# Recognition of an archaeal H protein by a minibinder

The target was a probable glycine cleavage system H protein from a Candidatus Lokiarchaeota archaeon. Its site combined exposed hydrophobic side chains, several acidic residues and a strand available for backbone pairing.

Target sequence: MLKVGEIEIPDDLKYSAKHQWAKVEGANIRIGITDFAKKQLKEIVFVEFISQVGDSIDASSDEPIATIESTKAVGEVFTPVSGEIVEINTSLEDDPDANLSDPYGNGWIFLIKPSSKDTDMGNLLDAAAYAEVVKKEL

The starting binder had 65 residues and met this site with two helices, a loop and a terminal strand.

Starting sequence: QEEEEVTEEELEELFEFFKKLRKLIRKAKKEGDDELYAIYKGLFKYYKEQFRKYAEQLGRKRIRF

Structure prediction before any mutation:
Amino acid sequence: MLKVGEIEIPDDLKYSAKHQWAKVEGANIRIGITDFAKKQLKEIVFVEFISQVGDSIDASSDEPIATIESTKAVGEVFTPVSGEIVEINTSLEDDPDANLSDPYGNGWIFLIKPSSKDTDMGNLLDAAAYAEVVKKEL
Amino acid sequence: QEEEEVTEEELEELFEFFKKLRKLIRKAKKEGDDELYAIYKGLFKYYKEQFRKYAEQLGRKRIRF
Repeated sequence: MLKVGEIEIPDDLKYSAKHQWAKVEGANIRIGITDFAKKQLKEIVFVEFISQVGDSIDASSDEPIATIESTKAVGEVFTPVSGEIVEINTSLEDDPDANLSDPYGNGWIFLIKPSSKDTDMGNLLDAAAYAEVVKKEL
Repeated sequence: QEEEEVTEEELEELFEFFKKLRKLIRKAKKEGDDELYAIYKGLFKYYKEQFRKYAEQLGRKRIRF
């Protein structure tokens, strides 16, 4: 577990500079937003899934796959990897702030069957590189 | 008038209301009260739209993740 101040960054995940995390789970990839992203949004009022189970999503797309809303901000979430959505965390509709307060566990957003797993994962940052991104944005 | 200051406070009151309404929805679901569940879900949908209208008027920041 790396830390930048109070920001937690698990060692075993991959990250984007847009504050998404990705975890390889067998043939699939689980994604969410980081602890840093959650703390920027503060208390979450709603999560809305724009992309649905069965949809194809593209890491190069400028279309968000979900929104995460607070009183002061709307977070547009993009995918760090391309593939087909196989599962959505519906608990984020019922108890968004509590689940997203555990961003690497209960706060996961999509489970993806990747179309270009090695390429997409190879483009992501390890925890140490991501920690440098967080340090610059503090 | 004095709409802008009250509006921010109203957003925070709606946020607390959603917390309460979520509890009521969970209770109605757990108790199998389908009619009450549907009523609370309808209220949630209505006030969610009002929250978004007020929040848009106050100018929410957009962050890309």

Binding was never measured; every structure and outcome here is a computed prediction. Each candidate was made from, and compared with, the best design so far. Mutated residues always belong to the binder, and the partners they touch to the target.

## 1. Positions 12, 15, 60 and 61

Tyrosine took the place of Glu12, histidine of Phe15, tryptophan of Arg60 and methionine of Lys61. In the first helix, Glu12 had hydrogen-bonded to Thr71, and Phe15 had rested on Glu43 and Val45. In the loop, Arg60 had formed a salt bridge with Glu69, bonded to the Ser70 backbone and lain along Thr71 to Val74, while Lys61 paired its backbone with Lys72 and Val74.

With these mutations, the complex was predicted to form less readily. His15 added a hydrogen bond to Glu43, but Tyr12 made no lasting contact, Trp60 lost Glu69 and Met61 lost Lys72. The missing polar links probably outweighed the gain.

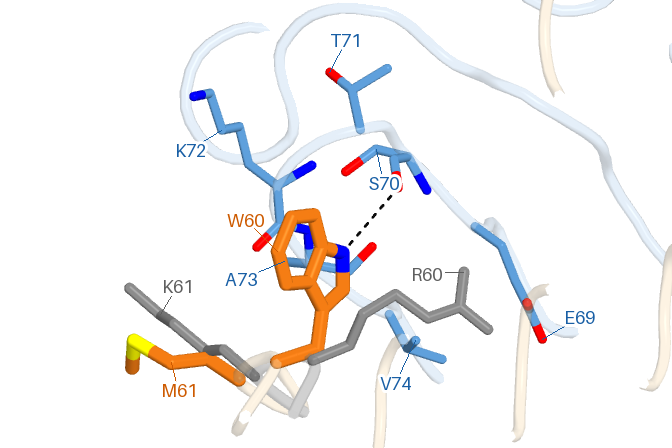
Tryptophan in place of Arg60 and methionine in place of Lys61 near target Glu69 to Val74, with old side chains gray, new ones orange and target residues blue. Only one of the repeated predictions is pictured each time, with dashes for its possible hydrogen bonds; only those that persist from model to model count as bonds in the text.

## 2. Positions 60 and 64

Glycine replaced Arg60, which had reached from Glu69 to Val74, and serine replaced Arg64, which had bridged to Asp62 and Glu76, touched Phe78 and lain near the like-charged Lys18.

This binder was predicted to bind far more weakly. Gly60 had no steady partner and Ser64 kept only Phe78, suggesting that short, neutral residues left the nearby acids unsatisfied.

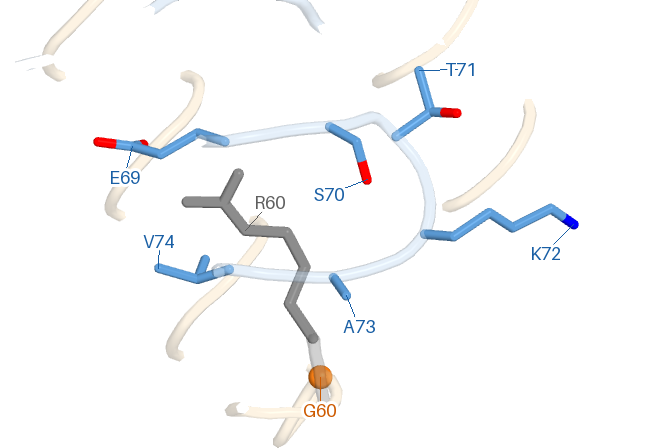
Glycine in place of Arg60, beside target Glu69 to Val74.

## 3. Positions 22, 52, 60 and 63

The candidate had glutamine in place of Arg22, tyrosine of Arg52, histidine of Arg60 and threonine of Ile63. Arg22 had touched Pro96 and bonded to the backbones of Val45 and Asp94. Arg52 had bridged to Glu48 and Glu69, Arg60 also to Glu69, and Ile63 had paired with the Val74 and Glu76 backbones.

The variant was expected to hold the target much less tightly. Gln22 shifted to the Val47 and Phe49 backbones, Tyr52 met Val74, His60 touched only Thr71 and Lys72, and Thr63 kept the pairing. Losing both partners of Glu69 was one plausible cause.

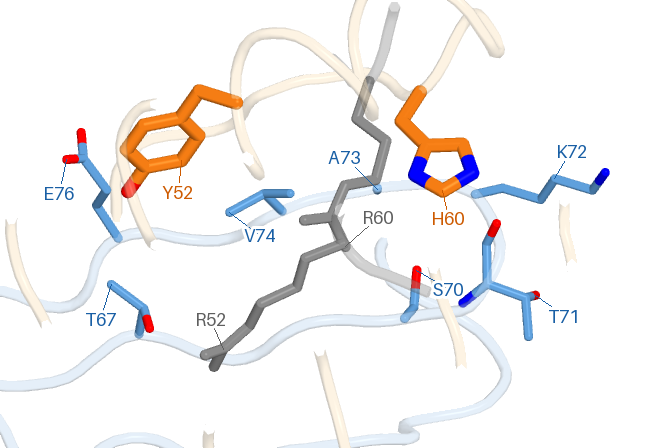
Histidine in place of Arg60 and tyrosine in place of Arg52, near target Thr67 and Ser70 to Val74.

## 4. Positions 22 and 63

Phenylalanine replaced Arg22, with its backbone bonds to Val45 and Asp94, and leucine replaced Ile63, which had engaged the target through backbone pairing alone.

Predicted binding improved, and both mutations were carried forward. Phe22 lay against Asp94 and Pro96, while Leu63 kept the pairing and reached Gln40 and Ala73. Aromatic rings pack well against proline, and leucine branches farther from the backbone than isoleucine, so either could have helped.

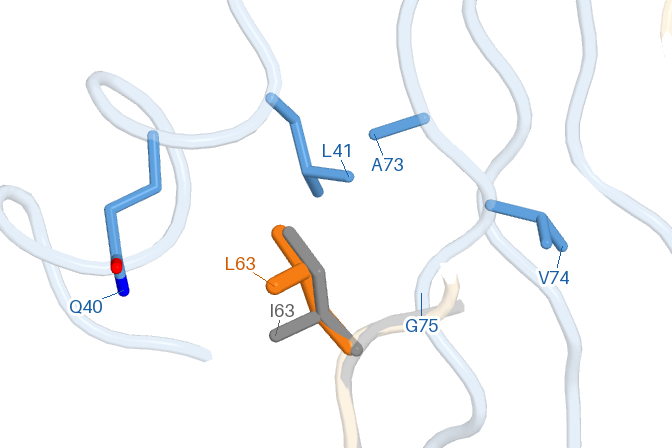
Leucine in place of Ile63, near target Gln40, Leu41 and Ala73.

## 5. Positions 44 and 63

Leucine took the place of Phe44, which had rested on the target's Phe46 from the second helix, and methionine took that of Leu63, beside Gln40 and Ala73.

The prediction placed this candidate below the best design so far. Met63 kept its contacts and added Leu41, but Leu44 left Phe46 and merely grazed Glu93. The lost aromatic contact seemed the likelier cause.

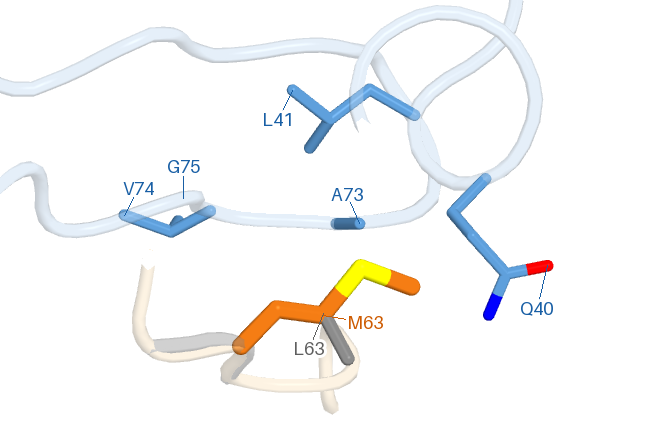
Methionine in place of Leu63, near target Gln40, Leu41 and Ala73.

## 6. Position 61

Proline replaced Lys61, which had touched Ala73 and made backbone hydrogen bonds with Lys72 and Val74.

Carrying this mutation, the modelled complex appeared far less stable. Pro61 retained Ala73 and Val74 but lost the bond to Lys72. Proline has no amide hydrogen to donate, and its rigid ring may also have strained the loop.

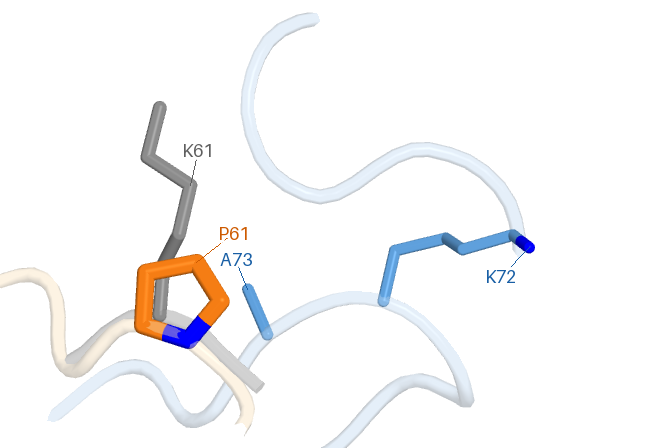
Proline in place of Lys61, beside target Lys72 and Ala73.

## 7. Positions 29, 41, 61 and 65

Arginine replaced Lys29, which had bridged to Asp94, and Lys41, which had only brushed Glu93 and Asp94. Isoleucine replaced the backbone-paired Lys61, and leucine replaced Phe65, which had nestled among His19, Ile33, Ala37, Leu41 and Gly75.

The complex was predicted to form more readily, and all four mutations were kept. Both arginines bridged to Asp94, and Arg41 also bonded to the Glu93 backbone. Ile61 preserved the pairing, and Leu65 kept every partner of the phenylalanine. Arginine's broad hydrogen-bonding group may have suited the acidic patch, though no mutation was tested alone.

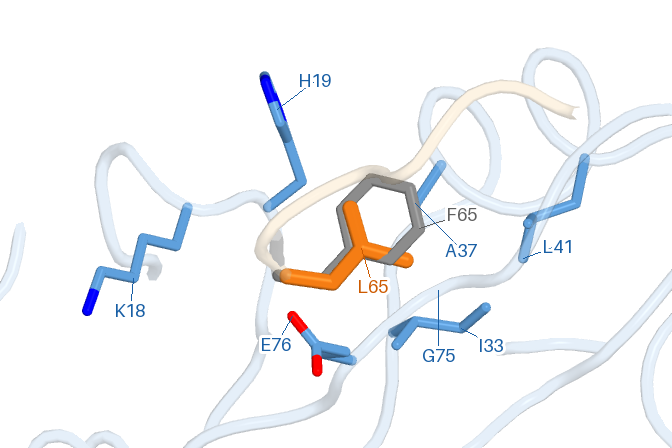
Leucine in place of Phe65, among target His19, Ile33, Ala37, Leu41 and Gly75.

## 8. Positions 41 and 51

Histidine took the place of Arg41, the partner of Glu93 and Asp94, and leucine that of Phe51, which had spanned Val45, Phe46, Ser70 and Thr71.

This binder was computed to bind far more weakly. His41 had no steady contact and Leu51 reached only Phe46. The smaller side chain at 51 was apparently unable to cover both stretches of the target, although either loss could have mattered.

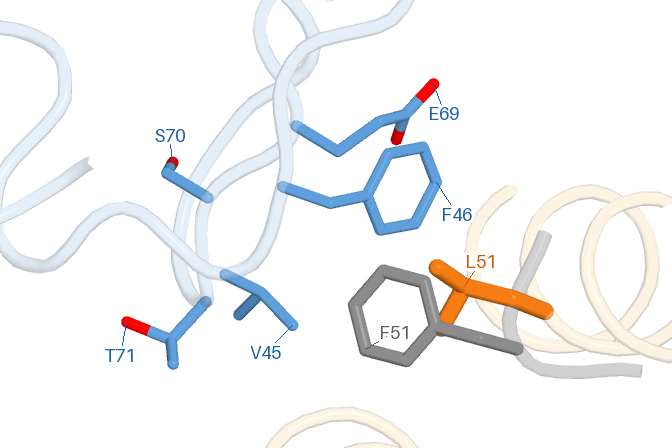
Leucine in place of Phe51, near target Val45, Phe46, Ser70 and Thr71.

## 9. Positions 18, 22, 61 and 63

Isoleucine replaced Phe18, which had touched Val45, and asparagine replaced Phe22, which had covered Asp94 and Pro96. Methionine replaced the backbone-paired Ile61, and lysine replaced Leu63, then against Gln40 and Leu41.

The variant was predicted to bind much less tightly. Ile18 and Met61 kept the old contacts, but Asn22 gave up Pro96 while bonding to the Val45 backbone, and Lys63 traded its side-chain partners for Ala73. Polar groups probably suited these nonpolar surfaces poorly.

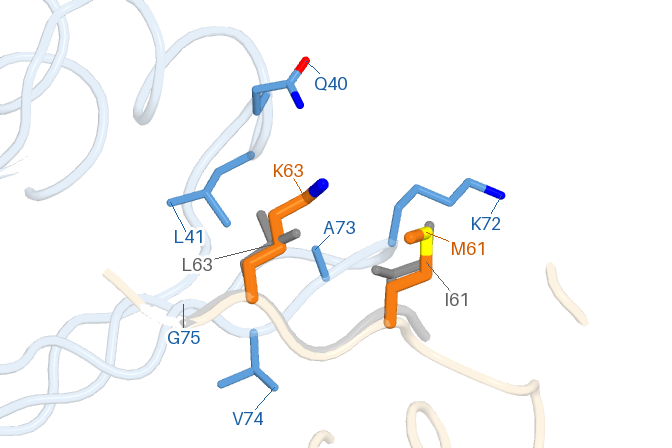
Lysine in place of Leu63 and methionine in place of Ile61, near target Gln40, Leu41 and Lys72 to Gly75.

## 10. Position 60

Methionine alone replaced Arg60, which had bridged to Glu69, bonded to the Ser70 backbone and lain along Lys72 to Val74.

Modelled binding deteriorated sharply. Met60 rested on Thr71 to Ala73 but made neither polar link, implying that a long side chain was insufficient without arginine's charged, hydrogen-donating tip.

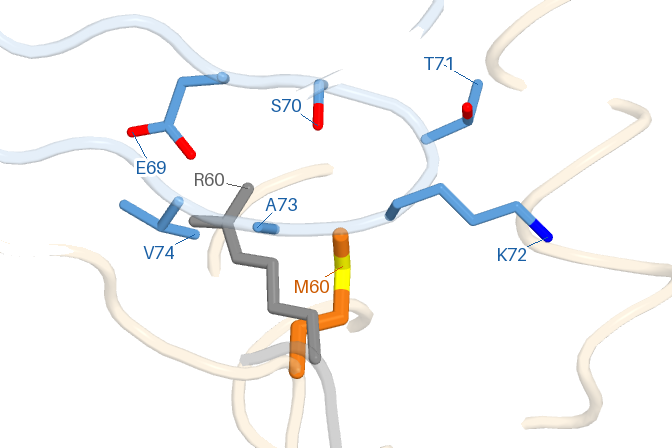
Methionine in place of Arg60, beside target Glu69 to Val74.

## 11. Position 7

Leucine took the place of Thr7, a first-helix residue with no steady target contact.

The prediction put this candidate above the best design so far, and the mutation was retained. Leu7 also stayed clear of the target, and small gains and losses elsewhere did not explain the result. Leucine's greater preference for helices may have contributed.

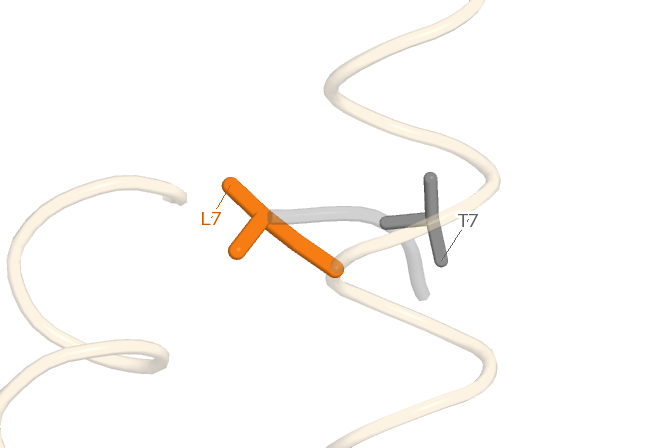
Leucine in place of Thr7, with no target residue close enough to be drawn.

## 12. Position 60

Lysine replaced Arg60, which still engaged Glu69, the Ser70 backbone and Thr71 to Val74.

Carrying lysine, the predicted complex appeared less stable. Lys60 kept the Ser70 bond but lost Glu69 and packed only against Ala73. Positive charge alone apparently could not stand in for arginine's reach and flat end group.

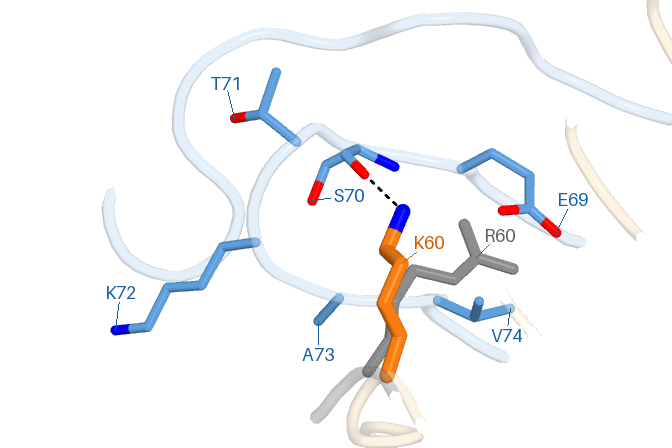
Lysine in place of Arg60, beside target Glu69 to Val74.

## 13. Positions 60 and 61

Lysine again replaced Arg60, the partner of Glu69, now with proline in place of Ile61, which had paired with Lys72 and Val74.

The complex was expected to form far less readily. Lys60 behaved as before, and Pro61 touched Ala73 and bonded only to Val74. Lysine alone had already cost the Lys72 bond, so proline's additional penalty may have reflected loop strain.

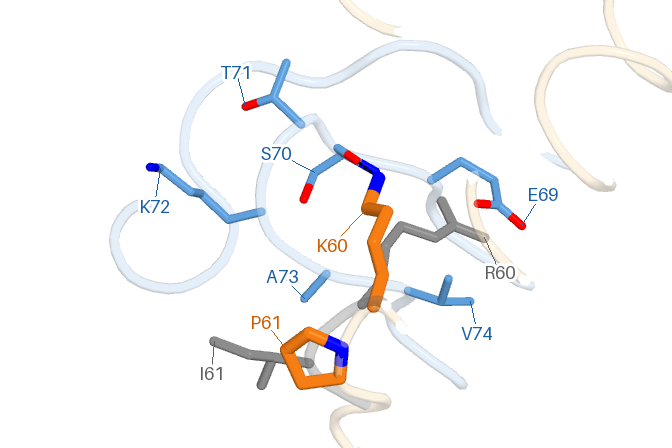
Lysine in place of Arg60 and proline in place of Ile61, beside target Glu69 to Val74.

## 14. Positions 15 and 55

Lysine replaced Phe15, which had rested on Glu43 and Val45, and methionine replaced Ala55, a second-helix residue without a steady partner.

This binder was predicted to bind more strongly, and both mutations were carried forward. Lys15 kept the packing, reached Thr71 and added a salt bridge to Glu43, while Met55 settled on Thr71 and Ala73. Arg60 exchanged its Glu69 and Ser70 links for a bond to the Thr71 backbone, so those links were not indispensable. Better charge matching, added packing or both probably compensated.

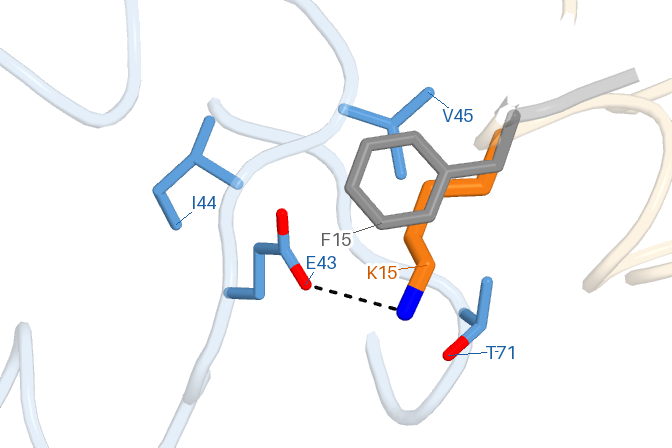
Lysine in place of Phe15, near target Glu43, Val45 and Thr71.

## 15. Positions 12, 19, 22 and 26

The candidate had lysine in place of Glu12, leucine of Lys19, leucine of Phe22 and lysine of Arg26. Glu12 had bonded to Thr71, Lys19 had bridged to Glu43, and Phe22 had covered Phe46, Asp94 and Pro96. Arg26 had bonded to the Asp94 backbone and bridged to Asp95.

The variant was computed to bind much less tightly. Lys12 lost contact, Leu19 touched Glu43 without a salt bridge, Leu22 kept only Pro96 and Lys26 only Asp95. These losses along the first helix probably accumulated.

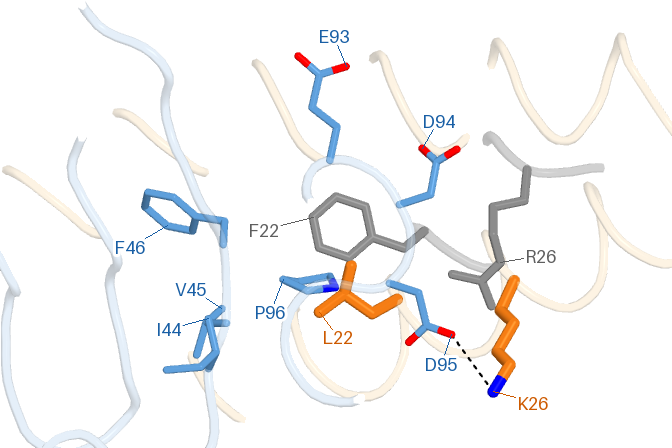
Leucine in place of Phe22 and lysine in place of Arg26, near target Phe46 and Asp94 to Pro96.

## 16. Position 22

Leucine alone replaced Phe22, which had touched Phe46, Asp94 and Pro96.

Predicted binding deteriorated, though less than with the preceding four mutations. Leu22 held Asp94 and Pro96, but both it and the binder's Phe18 lost the target's Phe46. The larger ring seemed better able to span this surface.

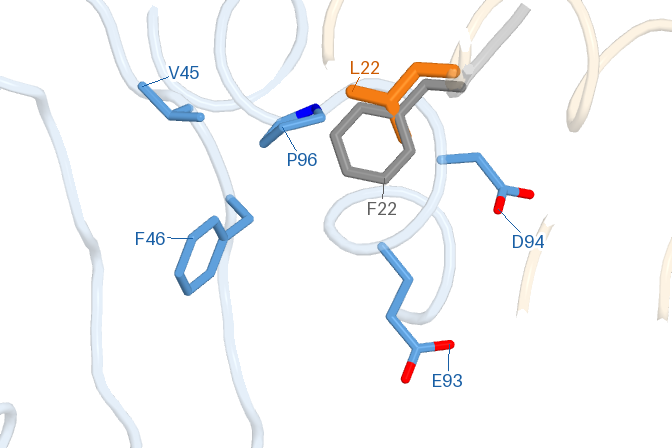
Leucine in place of Phe22, near target Phe46, Asp94 and Pro96.

## What the target wants from a binder

Candidate 14 was the best design overall, with a confidently modelled interface and far better predicted binding than the start.

Final sequence: QEEEEVLEEELEELKEFFKKLFKLIRKARKEGDDELYAIYRGLFKYYKEQFRKYMEQLGRIRLRL

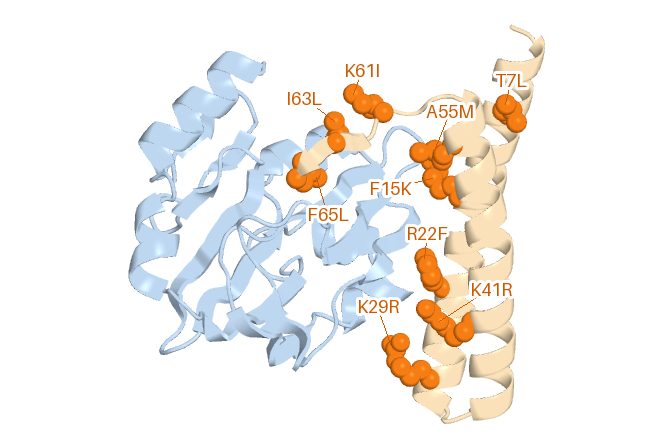
The final complex, with the target pale blue, the binder pale orange and side chains that differ from the start as orange spheres.

The predictions favored aromatic residues around the target's Phe46, supplied by the binder's Phe18, Phe22, Phe44 and Phe51, though only Phe22 was tested alone. Around them, they favored basic side chains facing target acids: Lys15 and Lys19 at Glu43, Arg26 and Arg29 at Asp94 and Asp95, and Arg52 at Glu48 and Glu69. At binder position 60, arginine outperformed both lysine and methionine.

They also favored a terminal strand paired with the target's Val74, Glu76 and Phe78, with nonpolar side chains at binder positions 61, 63 and 65, and methionine at 55 against the target's Thr71 and Ala73. Much of this evidence came from combined mutations. The changes to avoid, by these predictions, were proline at 61, replacement of Arg60 and a smaller side chain at 22, and less certainly smaller residues at 44 and 51 or polar ones at 63.